A tryptophan in one of the target's loops offered its broad indole ring to several side chains of a 74-residue minibinder. The target was a serine/threonine kinase from Nostocales, possibly just one domain of it.

Target sequence: MNHPQQPREYDAVLGGNSPSPEGAAVLGGIEGVKLRLQNPDAKVRIAALEQAVNYGEQGLDLVIVCLNDESWNVEYAAYSLLKSRTEPTIKQILTEFDAPLKKYSTDYTSLRDCLALGKWKEADEETARVMLTVAKRDKEAWLDAEHIQNFSCKDIHIIDQLWVKYSNGHFGFSVQKRIYKMLGGTTKYNYKIWCKFGDYVGWRKGEKWLCYSDIEFDIRSSEGNLPLVGAVIGERIPPGWGEFGVPLWGLSPLLLRLVSCNI

Starting binder: MTFNEALKLLHEAIDETKEKFKVENLLSTPGIYVNEKTGEVLFRFSPLKDQKDDIEYLDKRFEEKLEKKRKEEQ

In silico complex, binder last:
Amino acid sequence: MNHPQQPREYDAVLGGNSPSPEGAAVLGGIEGVKLRLQNPDAKVRIAALEQAVNYGEQGLDLVIVCLNDESWNVEYAAYSLLKSRTEPTIKQILTEFDAPLKKYSTDYTSLRDCLALGKWKEADEETARVMLTVAKRDKEAWLDAEHIQNFSCKDIHIIDQLWVKYSNGHFGFSVQKRIYKMLGGTTKYNYKIWCKFGDYVGWRKGEKWLCYSDIEFDIRSSEGNLPLVGAVIGERIPPGWGEFGVPLWGLSPLLLRLVSCNI
Amino acid sequence: MTFNEALKLLHEAIDETKEKFKVENLLSTPGIYVNEKTGEVLFRFSPLKDQKDDIEYLDKRFEEKLEKKRKEEQ
Repeated sequence: MNHPQQPREYDAVLGGNSPSPEGAAVLGGIEGVKLRLQNPDAKVRIAALEQAVNYGEQGLDLVIVCLNDESWNVEYAAYSLLKSRTEPTIKQILTEFDAPLKKYSTDYTSLRDCLALGKWKEADEETARVMLTVAKRDKEAWLDAEHIQNFSCKDIHIIDQLWVKYSNGHFGFSVQKRIYKMLGGTTKYNYKIWCKFGDYVGWRKGEKWLCYSDIEFDIRSSEGNLPLVGAVIGERIPPGWGEFGVPLWGLSPLLLRLVSCNI
Repeated sequence: MTFNEALKLLHEAIDETKEKFKVENLLSTPGIYVNEKTGEVLFRFSPLKDQKDDIEYLDKRFEEKLEKKRKEEQ
């Protein structure tokens, strides 16, 4: 089980209209791999990819094609299989694959990798790091309200897109904003609505706000639980201060920036 | 004090500040940190330009509430 929750369409597709002949499922060699790479179930396609590497250059060509698969799970499985290769043509292919993530104010490949590997805590920490870098606040290690208010819309957009993509719509700033609005939230702060939001996204339990150390960084957590936003971004406290906890939306210019960036 | 105790005091100070300045929103980064072993609270608010006085008042009211709570715990 290498990835939390496959896309539901892939996992829940039952009774497809073309029951492939069972002979296709038992076909060996590269022809069997090619056939299984056409399967509508991404898990079957990933297993075929892992077998493809055993068939020399032809098998490797099949893996390369899967860098364009519609499922990010298959796409990233192919990427991972190719990343250890030393062939110059493969290195160039991966350079081109990563290039769109390097055309923003900073390099987003590390964030993509954390998310795709299900390293949710690391992804949240990387989100804070890239936001500090975009705002040119690495040294200060925190963002003030004006930095957030002027934060690059393009960079917020790619951060959200990555979170949404690799969590199958479970996490992301846009998911949090949608939930907040669904619960009656506006740009006018209301503590009762803020509490309902906290209960829904899993930042609050039993009428108490959770500390950062209580957050479960897991795909099974509440919808919209991640990324942690607001004051968690860039908060650096001297060693020995222990637990951190912040109200993520209550006074946050970040919510206003998400609105102004049309996130 | 615990994180949730500090958060409650913050929201009391927020409500008082909103009433004093007749504003519906306070626009500031809400950095609050609690060391639950020692009971120490650090906080840092970074207001937008138009609310510097409002947030300065919030800062003072929150500090006063923290001090009162610390004395009650002694």

That tryptophan was Trp241, and the binder met it with its two strands. The binder's first helix lay along the target's Tyr189, Tyr191 and Trp209, while a binder loop reached Leu251 and Leu256. All structures and outcomes here were computed, and none was tested by experiment. Each round edited the best design so far, called the parent sequence, and was compared with it.

## Round 1: positions 4 and 34

With glutamine in place of Asn4 and histidine in place of Val34, predicted affinity fell sharply. Asn4, in the first helix, had touched the target's Lys208 and Trp209 and hydrogen-bonded to the Trp209 backbone. Val34, in the first strand, had only grazed Trp241 and Glu243. The variant had no reliable pose, so neither edit could be singled out.

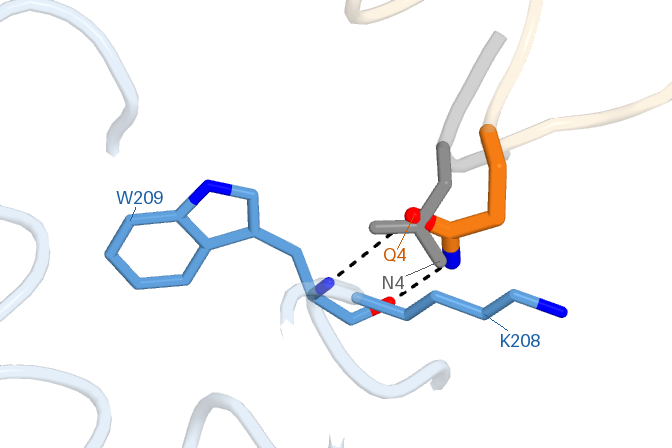
Glutamine in place of Asn4 near Lys208 and Trp209, with the old side chain gray, the new one orange and target residues blue. Each close-up shows one of several predicted models, with close polar atoms joined by dashes; some don't hold up in repeat predictions, and the text doesn't count them.

## Round 2: positions 27 and 50

Tyrosine in place of Leu27 and glutamate in place of Asp50 left predicted affinity essentially unchanged. In the binder's loop, Tyr27 kept leucine's contact with the target's Leu256 and added a hydrogen bond to the Thr187 backbone. Neither residue at position 50 engaged the target steadily. The extra bond brought no evident net gain, and the parent sequence stayed.

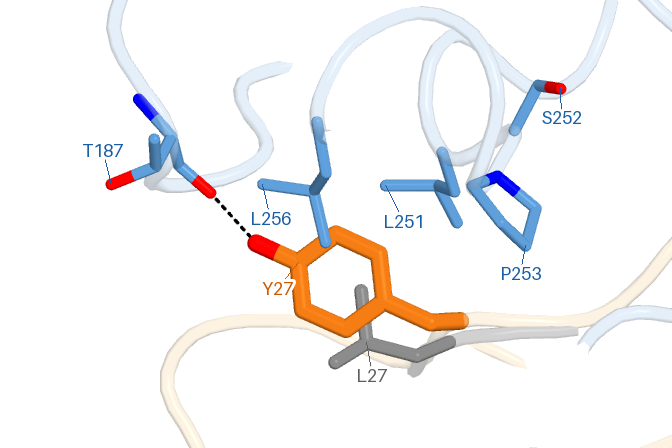
Tyrosine in place of Leu27, near Thr187 and Leu256.

## Round 3: positions 4 and 11

A variant with glutamine in place of Asn4 and phenylalanine in place of His11 underperformed in silico. His11, in the first helix, had rested against the target's Tyr189 and Tyr191 and hydrogen-bonded to the former. No dependable pose emerged to show new contacts, but glutamine, one carbon longer than asparagine, had now featured in both losses.

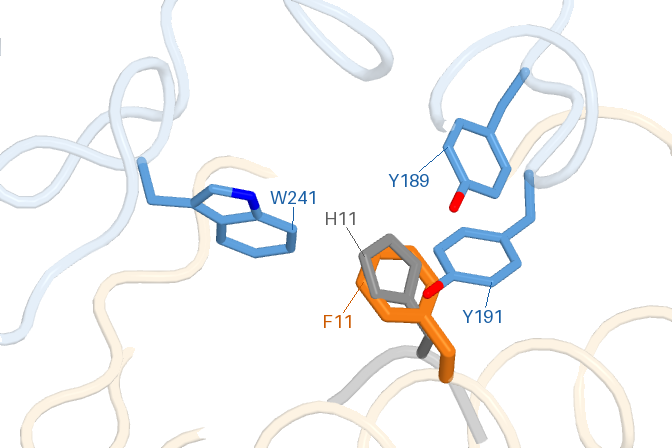
Phenylalanine in place of His11, near Tyr189 and Tyr191.

## Round 4: positions 11, 36 and 42

The edits were phenylalanine in place of His11, lysine in place of Glu36 and lysine in place of Leu42, and the modelled interface improved. Phe11 gave up the bond to the target's Tyr189 but stayed against Tyr191. Loop residue Glu36 had merely brushed Cys211, whereas Lys36 hydrogen-bonded to Ser213, formed a backbone bond with Gly240 and touched Gly242. Lys42, in the second strand, lay on Trp241 as leucine had.

The credit could not be divided, and all three edits entered the parent sequence. Phe11's presence here suggested that Gln4 had been the liability in round 3.

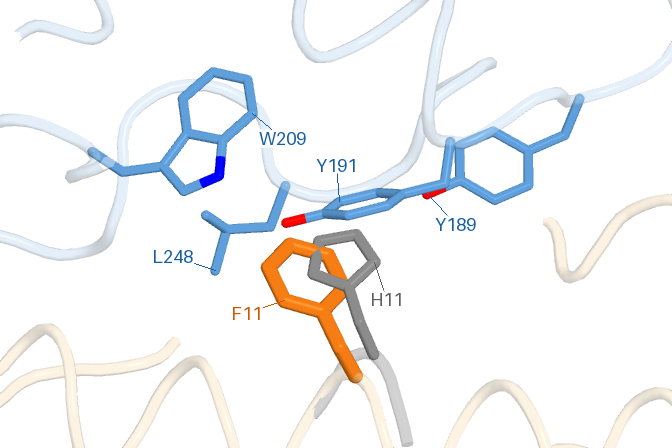
Phenylalanine in place of His11, near Tyr189, Tyr191 and Trp209.

## Round 5: positions 7 and 44

Arginine in place of Leu7, together with lysine in place of Arg44, was predicted to diminish binding greatly. Leu7, in the first helix, had nestled against the target's Trp209 and Leu248, and Arg44, in the second strand, against Trp142. The variant could not be placed with confidence. Burying a charge in leucine's greasy niche was a plausible cause, as was losing arginine's flat guanidinium group.

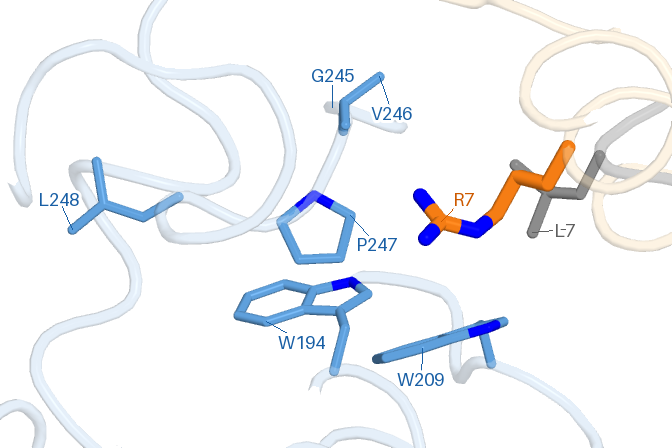
Arginine in place of Leu7, near Trp209 and Leu248.

## Round 6: positions 25 and 28

The modelled interface deteriorated with threonine in place of Asn25 and tyrosine in place of Ser28, both in the binder's loop. Asn25 had hydrogen-bonded to the backbone at the target's Thr187 and Tyr189, while threonine reached only Thr187. Ser28 had skimmed Ala145 and Pro253, and Tyr28 leaned on Leu251. Elsewhere a hydrogen bond to Gly240 appeared, but contacts with Glu243 and Phe244 vanished, hinting that the binder had shifted.

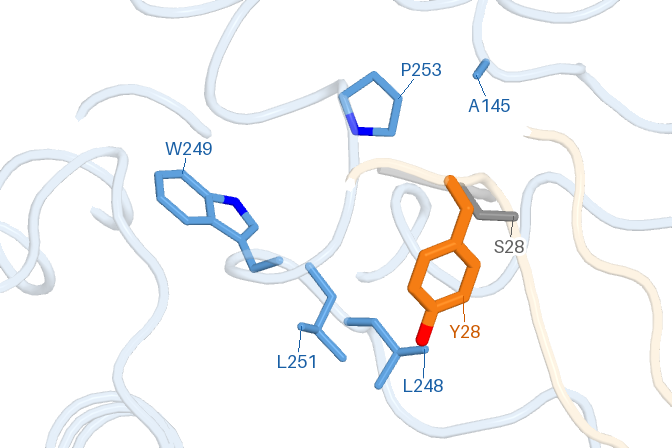
Tyrosine in place of Ser28, near Ala145, Leu251 and Pro253.

## Round 7: positions 4 and 42

Glutamine in place of Asn4 and glutamate in place of Lys42 sent predicted affinity down steeply. No trustworthy pose remained. Asn4's bond to the target's Trp209 backbone was again at stake, and an acid may have suited the electron-rich ring of Trp241 less well than leucine or lysine had.

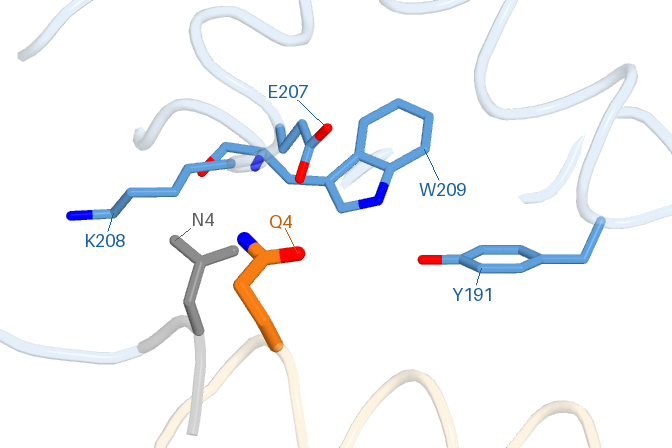
Glutamine in place of Asn4, near Lys208 and Trp209.

## Round 8: positions 4, 11 and 58

Carrying threonine in place of Asn4, tyrosine in place of Phe11 and valine in place of Leu58, this variant badly underperformed in silico. Its pose was uncertain. Threonine may have been too short for Asn4's hydrogen bond, and tyrosine added a hydroxyl where Phe11 had met the target's Tyr191. Leu58, in the second helix, had made no lasting target contact.

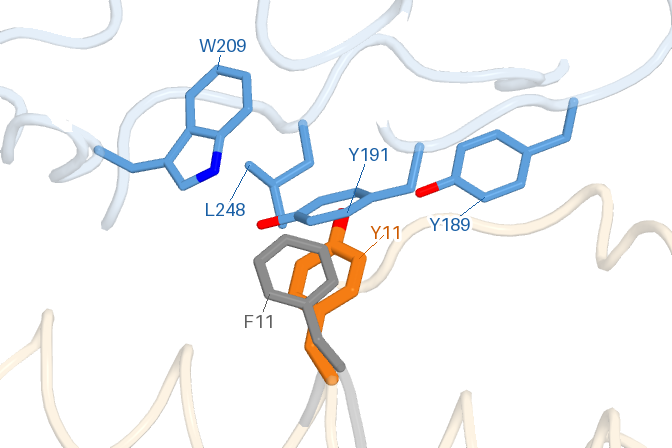
Tyrosine in place of Phe11, near Tyr189, Tyr191 and Trp209.

## Round 9: positions 4, 37 and 41

Predicted affinity fell far with lysine in place of Asn4, asparagine in place of Lys37 and leucine in place of Val41. Again there was no credible pose. Loop residue Lys37 had not engaged the target steadily, and strand residue Val41 had hardly reached Trp241. Suspicion therefore rested on Lys4, which put a positive charge near the target's Lys208.

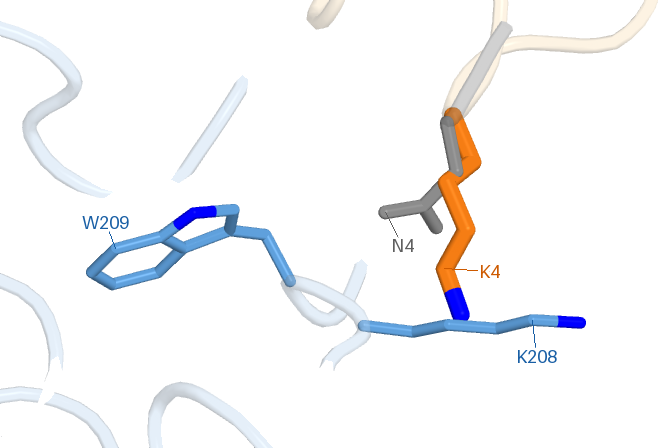
Lysine in place of Asn4 near Lys208 and Trp209, laid onto the parent sequence's pose.

## Round 10: position 28

A single edit, aspartate in place of Ser28, was predicted to diminish binding severely. Serine had made only glancing contact with the target's Ala145 and Pro253, yet the variant had no convincing pose. Nonpolar neighbours would do little to offset the cost of burying a carboxylate. Together with round 6, this suggested a spot suited to something small and uncharged.

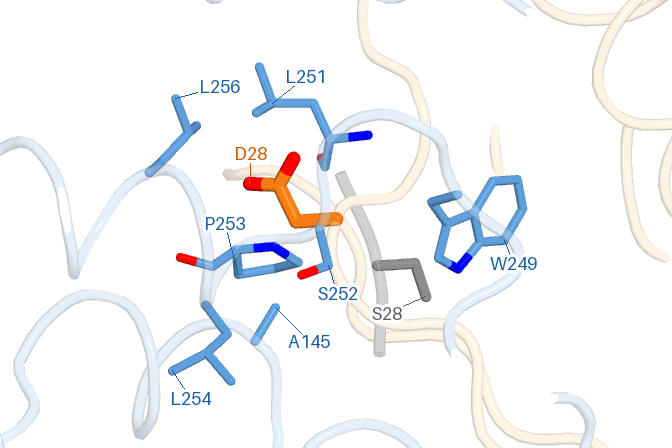
Aspartate in place of Ser28 near Ala145 and Pro253, laid onto the parent sequence's pose.

## Round 11: position 3

Predicted affinity rose with tyrosine in place of Phe3. Both rings, at the start of the first helix, lay against the target's Cys211, Phe244 and Gly245. Farther off, the binder's Thr29 gained a hydrogen bond to the Leu143 backbone. The local contacts did not explain the benefit, but the edit stood alone, and Tyr3 joined the parent sequence.

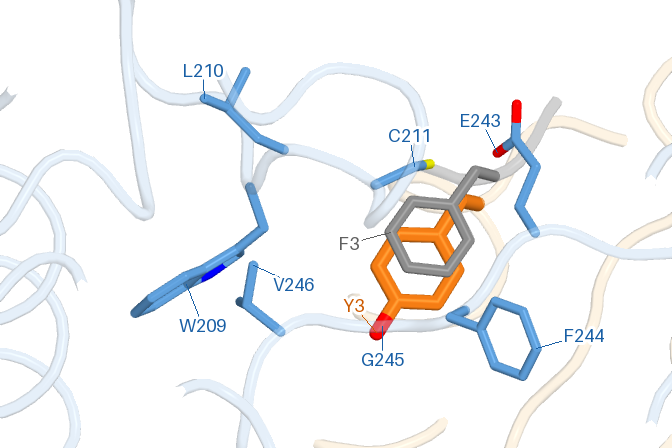
Tyrosine in place of Phe3, near Cys211, Phe244 and Gly245.

## Round 12: positions 24 and 27

With glutamine in place of Glu24 and valine in place of Leu27, the modelled interface deteriorated. Neutral Gln24, in the loop, still touched the target's Lys188 but lost the salt bridge. Val27 settled against Pro253 and Leu256, which leucine had only grazed in this parent sequence. Despite gains at Val246 and Glu235, the binder's Thr29 lost its hold on Leu143 and Ile148. Either the missing charge or a reseated loop could have been responsible.

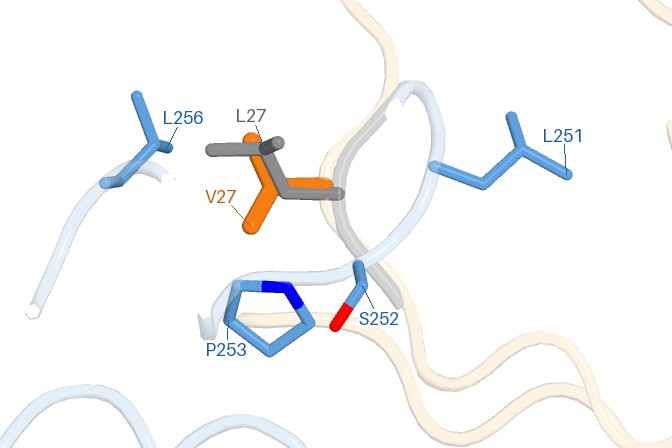
Valine in place of Leu27, near Pro253 and Leu256.

## Round 13: positions 18 and 27

Leucine in place of Lys18, paired with tyrosine in place of Leu27, outperformed the parent sequence in silico. Lys18, in the first helix, had scarcely met the target's Tyr189, but leucine sat against it. Tyr27 covered Pro253 and Leu256 and hydrogen-bonded to the Thr187 backbone. The binder's Phe11 also reached Trp194 and Trp209, and Ile14 reached Tyr189, although Asn25 lost its bond there.

Both edits were kept. Since Tyr27 had brought no net gain in round 2, closer hydrophobic contact along the helix seemed the likelier explanation.

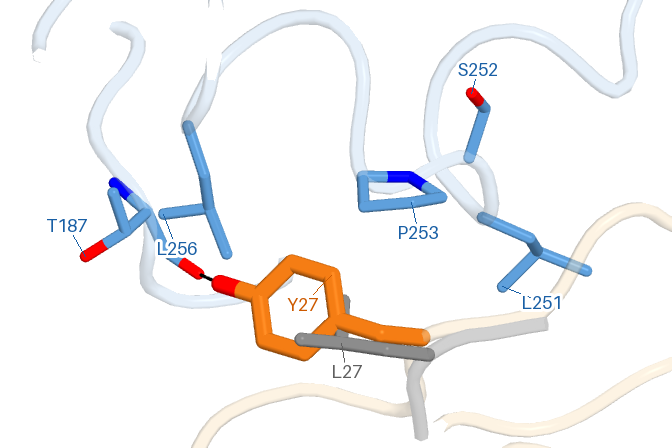
Tyrosine in place of Leu27, near Thr187, Pro253 and Leu256.

## Round 14: positions 24 and 27

Aspartate in place of Glu24 and phenylalanine in place of Tyr27 were together predicted to boost binding. Asp24 preserved the negative charge, the contact with the target's Lys188 and a backbone bond with Tyr189. Phe27 lacked tyrosine's hydrogen bond and instead rested on Thr187, Ser252 and Leu256, so that bond appeared dispensable. New hydrogen bonds joined the binder's Asn35 to the Trp241 backbone and the binder's Lys49 backbone to Glu146. Both edits passed into the parent sequence.

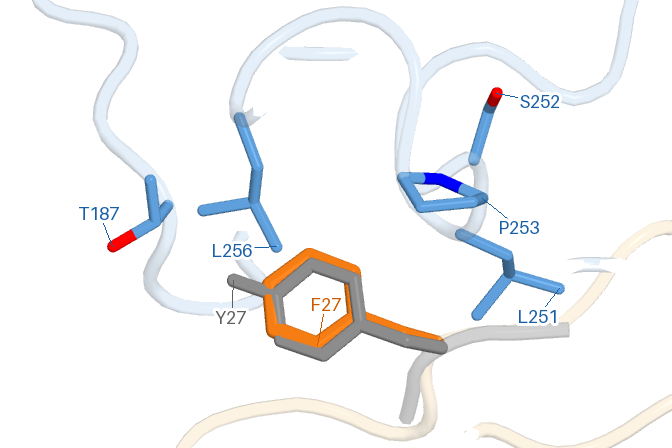
Phenylalanine in place of Tyr27, near Thr187, Ser252 and Leu256.

## Round 15: positions 3 and 27

Phenylalanine in place of Tyr3 and tyrosine in place of Phe27 lowered predicted affinity. Phe3 kept the same target neighbours and added Glu243, while Tyr27 regained its bond to Thr187 but lost Ser252. The binder's Lys36 bonded to Ser213, yet hydrogen bonds to Trp241, Glu243 and Glu146 disappeared. The loss agreed with round 11's preference for Tyr3, leaving the share of position 27 unresolved.

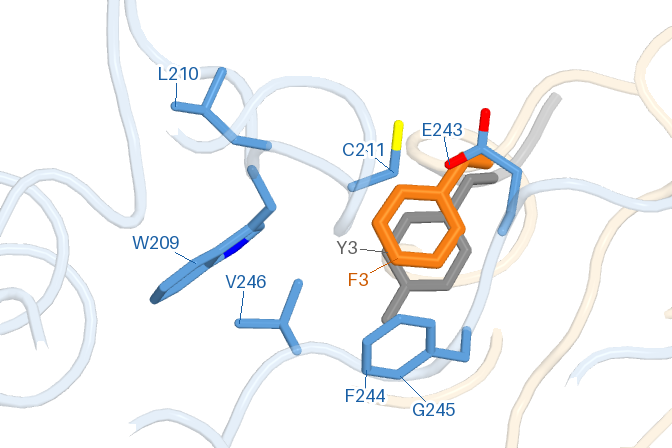
Phenylalanine in place of Tyr3, near Cys211, Glu243, Phe244 and Gly245.

## What the target wanted

The best design came from round 14 and carried Tyr3, Phe11, Leu18, Asp24, Phe27, Lys36 and Lys42. It far outperformed the starting binder in silico, with a confidently modelled interface.

Final binder: MTYNEALKLLFEAIDETLEKFKVDNLFSTPGIYVNKKTGEVKFRFSPLKDQKDDIEYLDKRFEEKLEKKRKEEQ

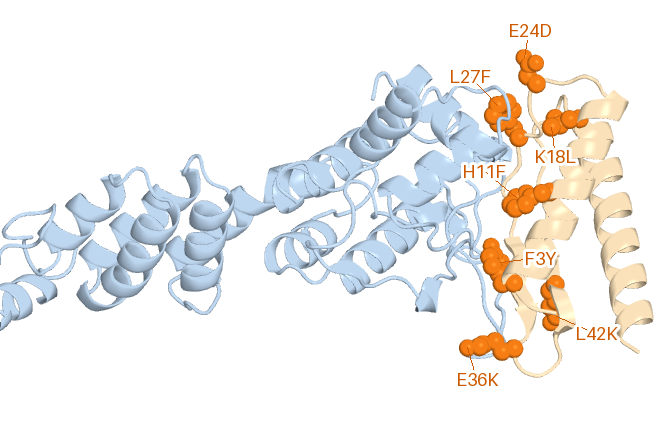
The whole final complex, with the target pale blue, the binder pale orange and side chains that differ from the start as orange spheres.

The predictions favored a largely hydrophobic helix face, with the binder's Leu7, Phe11, Ile14 and Leu18 against the target's Tyr189, Tyr191, Trp194 and Trp209. Tyrosine was preferred at binder position 3, and asparagine at position 4 for its bond to the Trp209 backbone. Every variant lacking Asn4 fared worse, though each carried other edits.

In the binder's loop, the models favored an acid at 24 beside the target's Lys188, asparagine at 25 for backbone bonds, small neutral serine at 28 and phenylalanine at 27 against Leu256. Along and near the strands, the binder's Tyr33, Asn35, Glu40 and Lys42 surrounded Trp241, while Lys36 and Arg44 formed salt bridges with the target's Glu243 and Asp144.

The clearest edit to avoid was aspartate at binder position 28. On evidence from combined edits, the predictions also argued against replacing Asn4, adding bulk at 28, placing arginine at 7, neutralizing 24 or putting an acid at 42.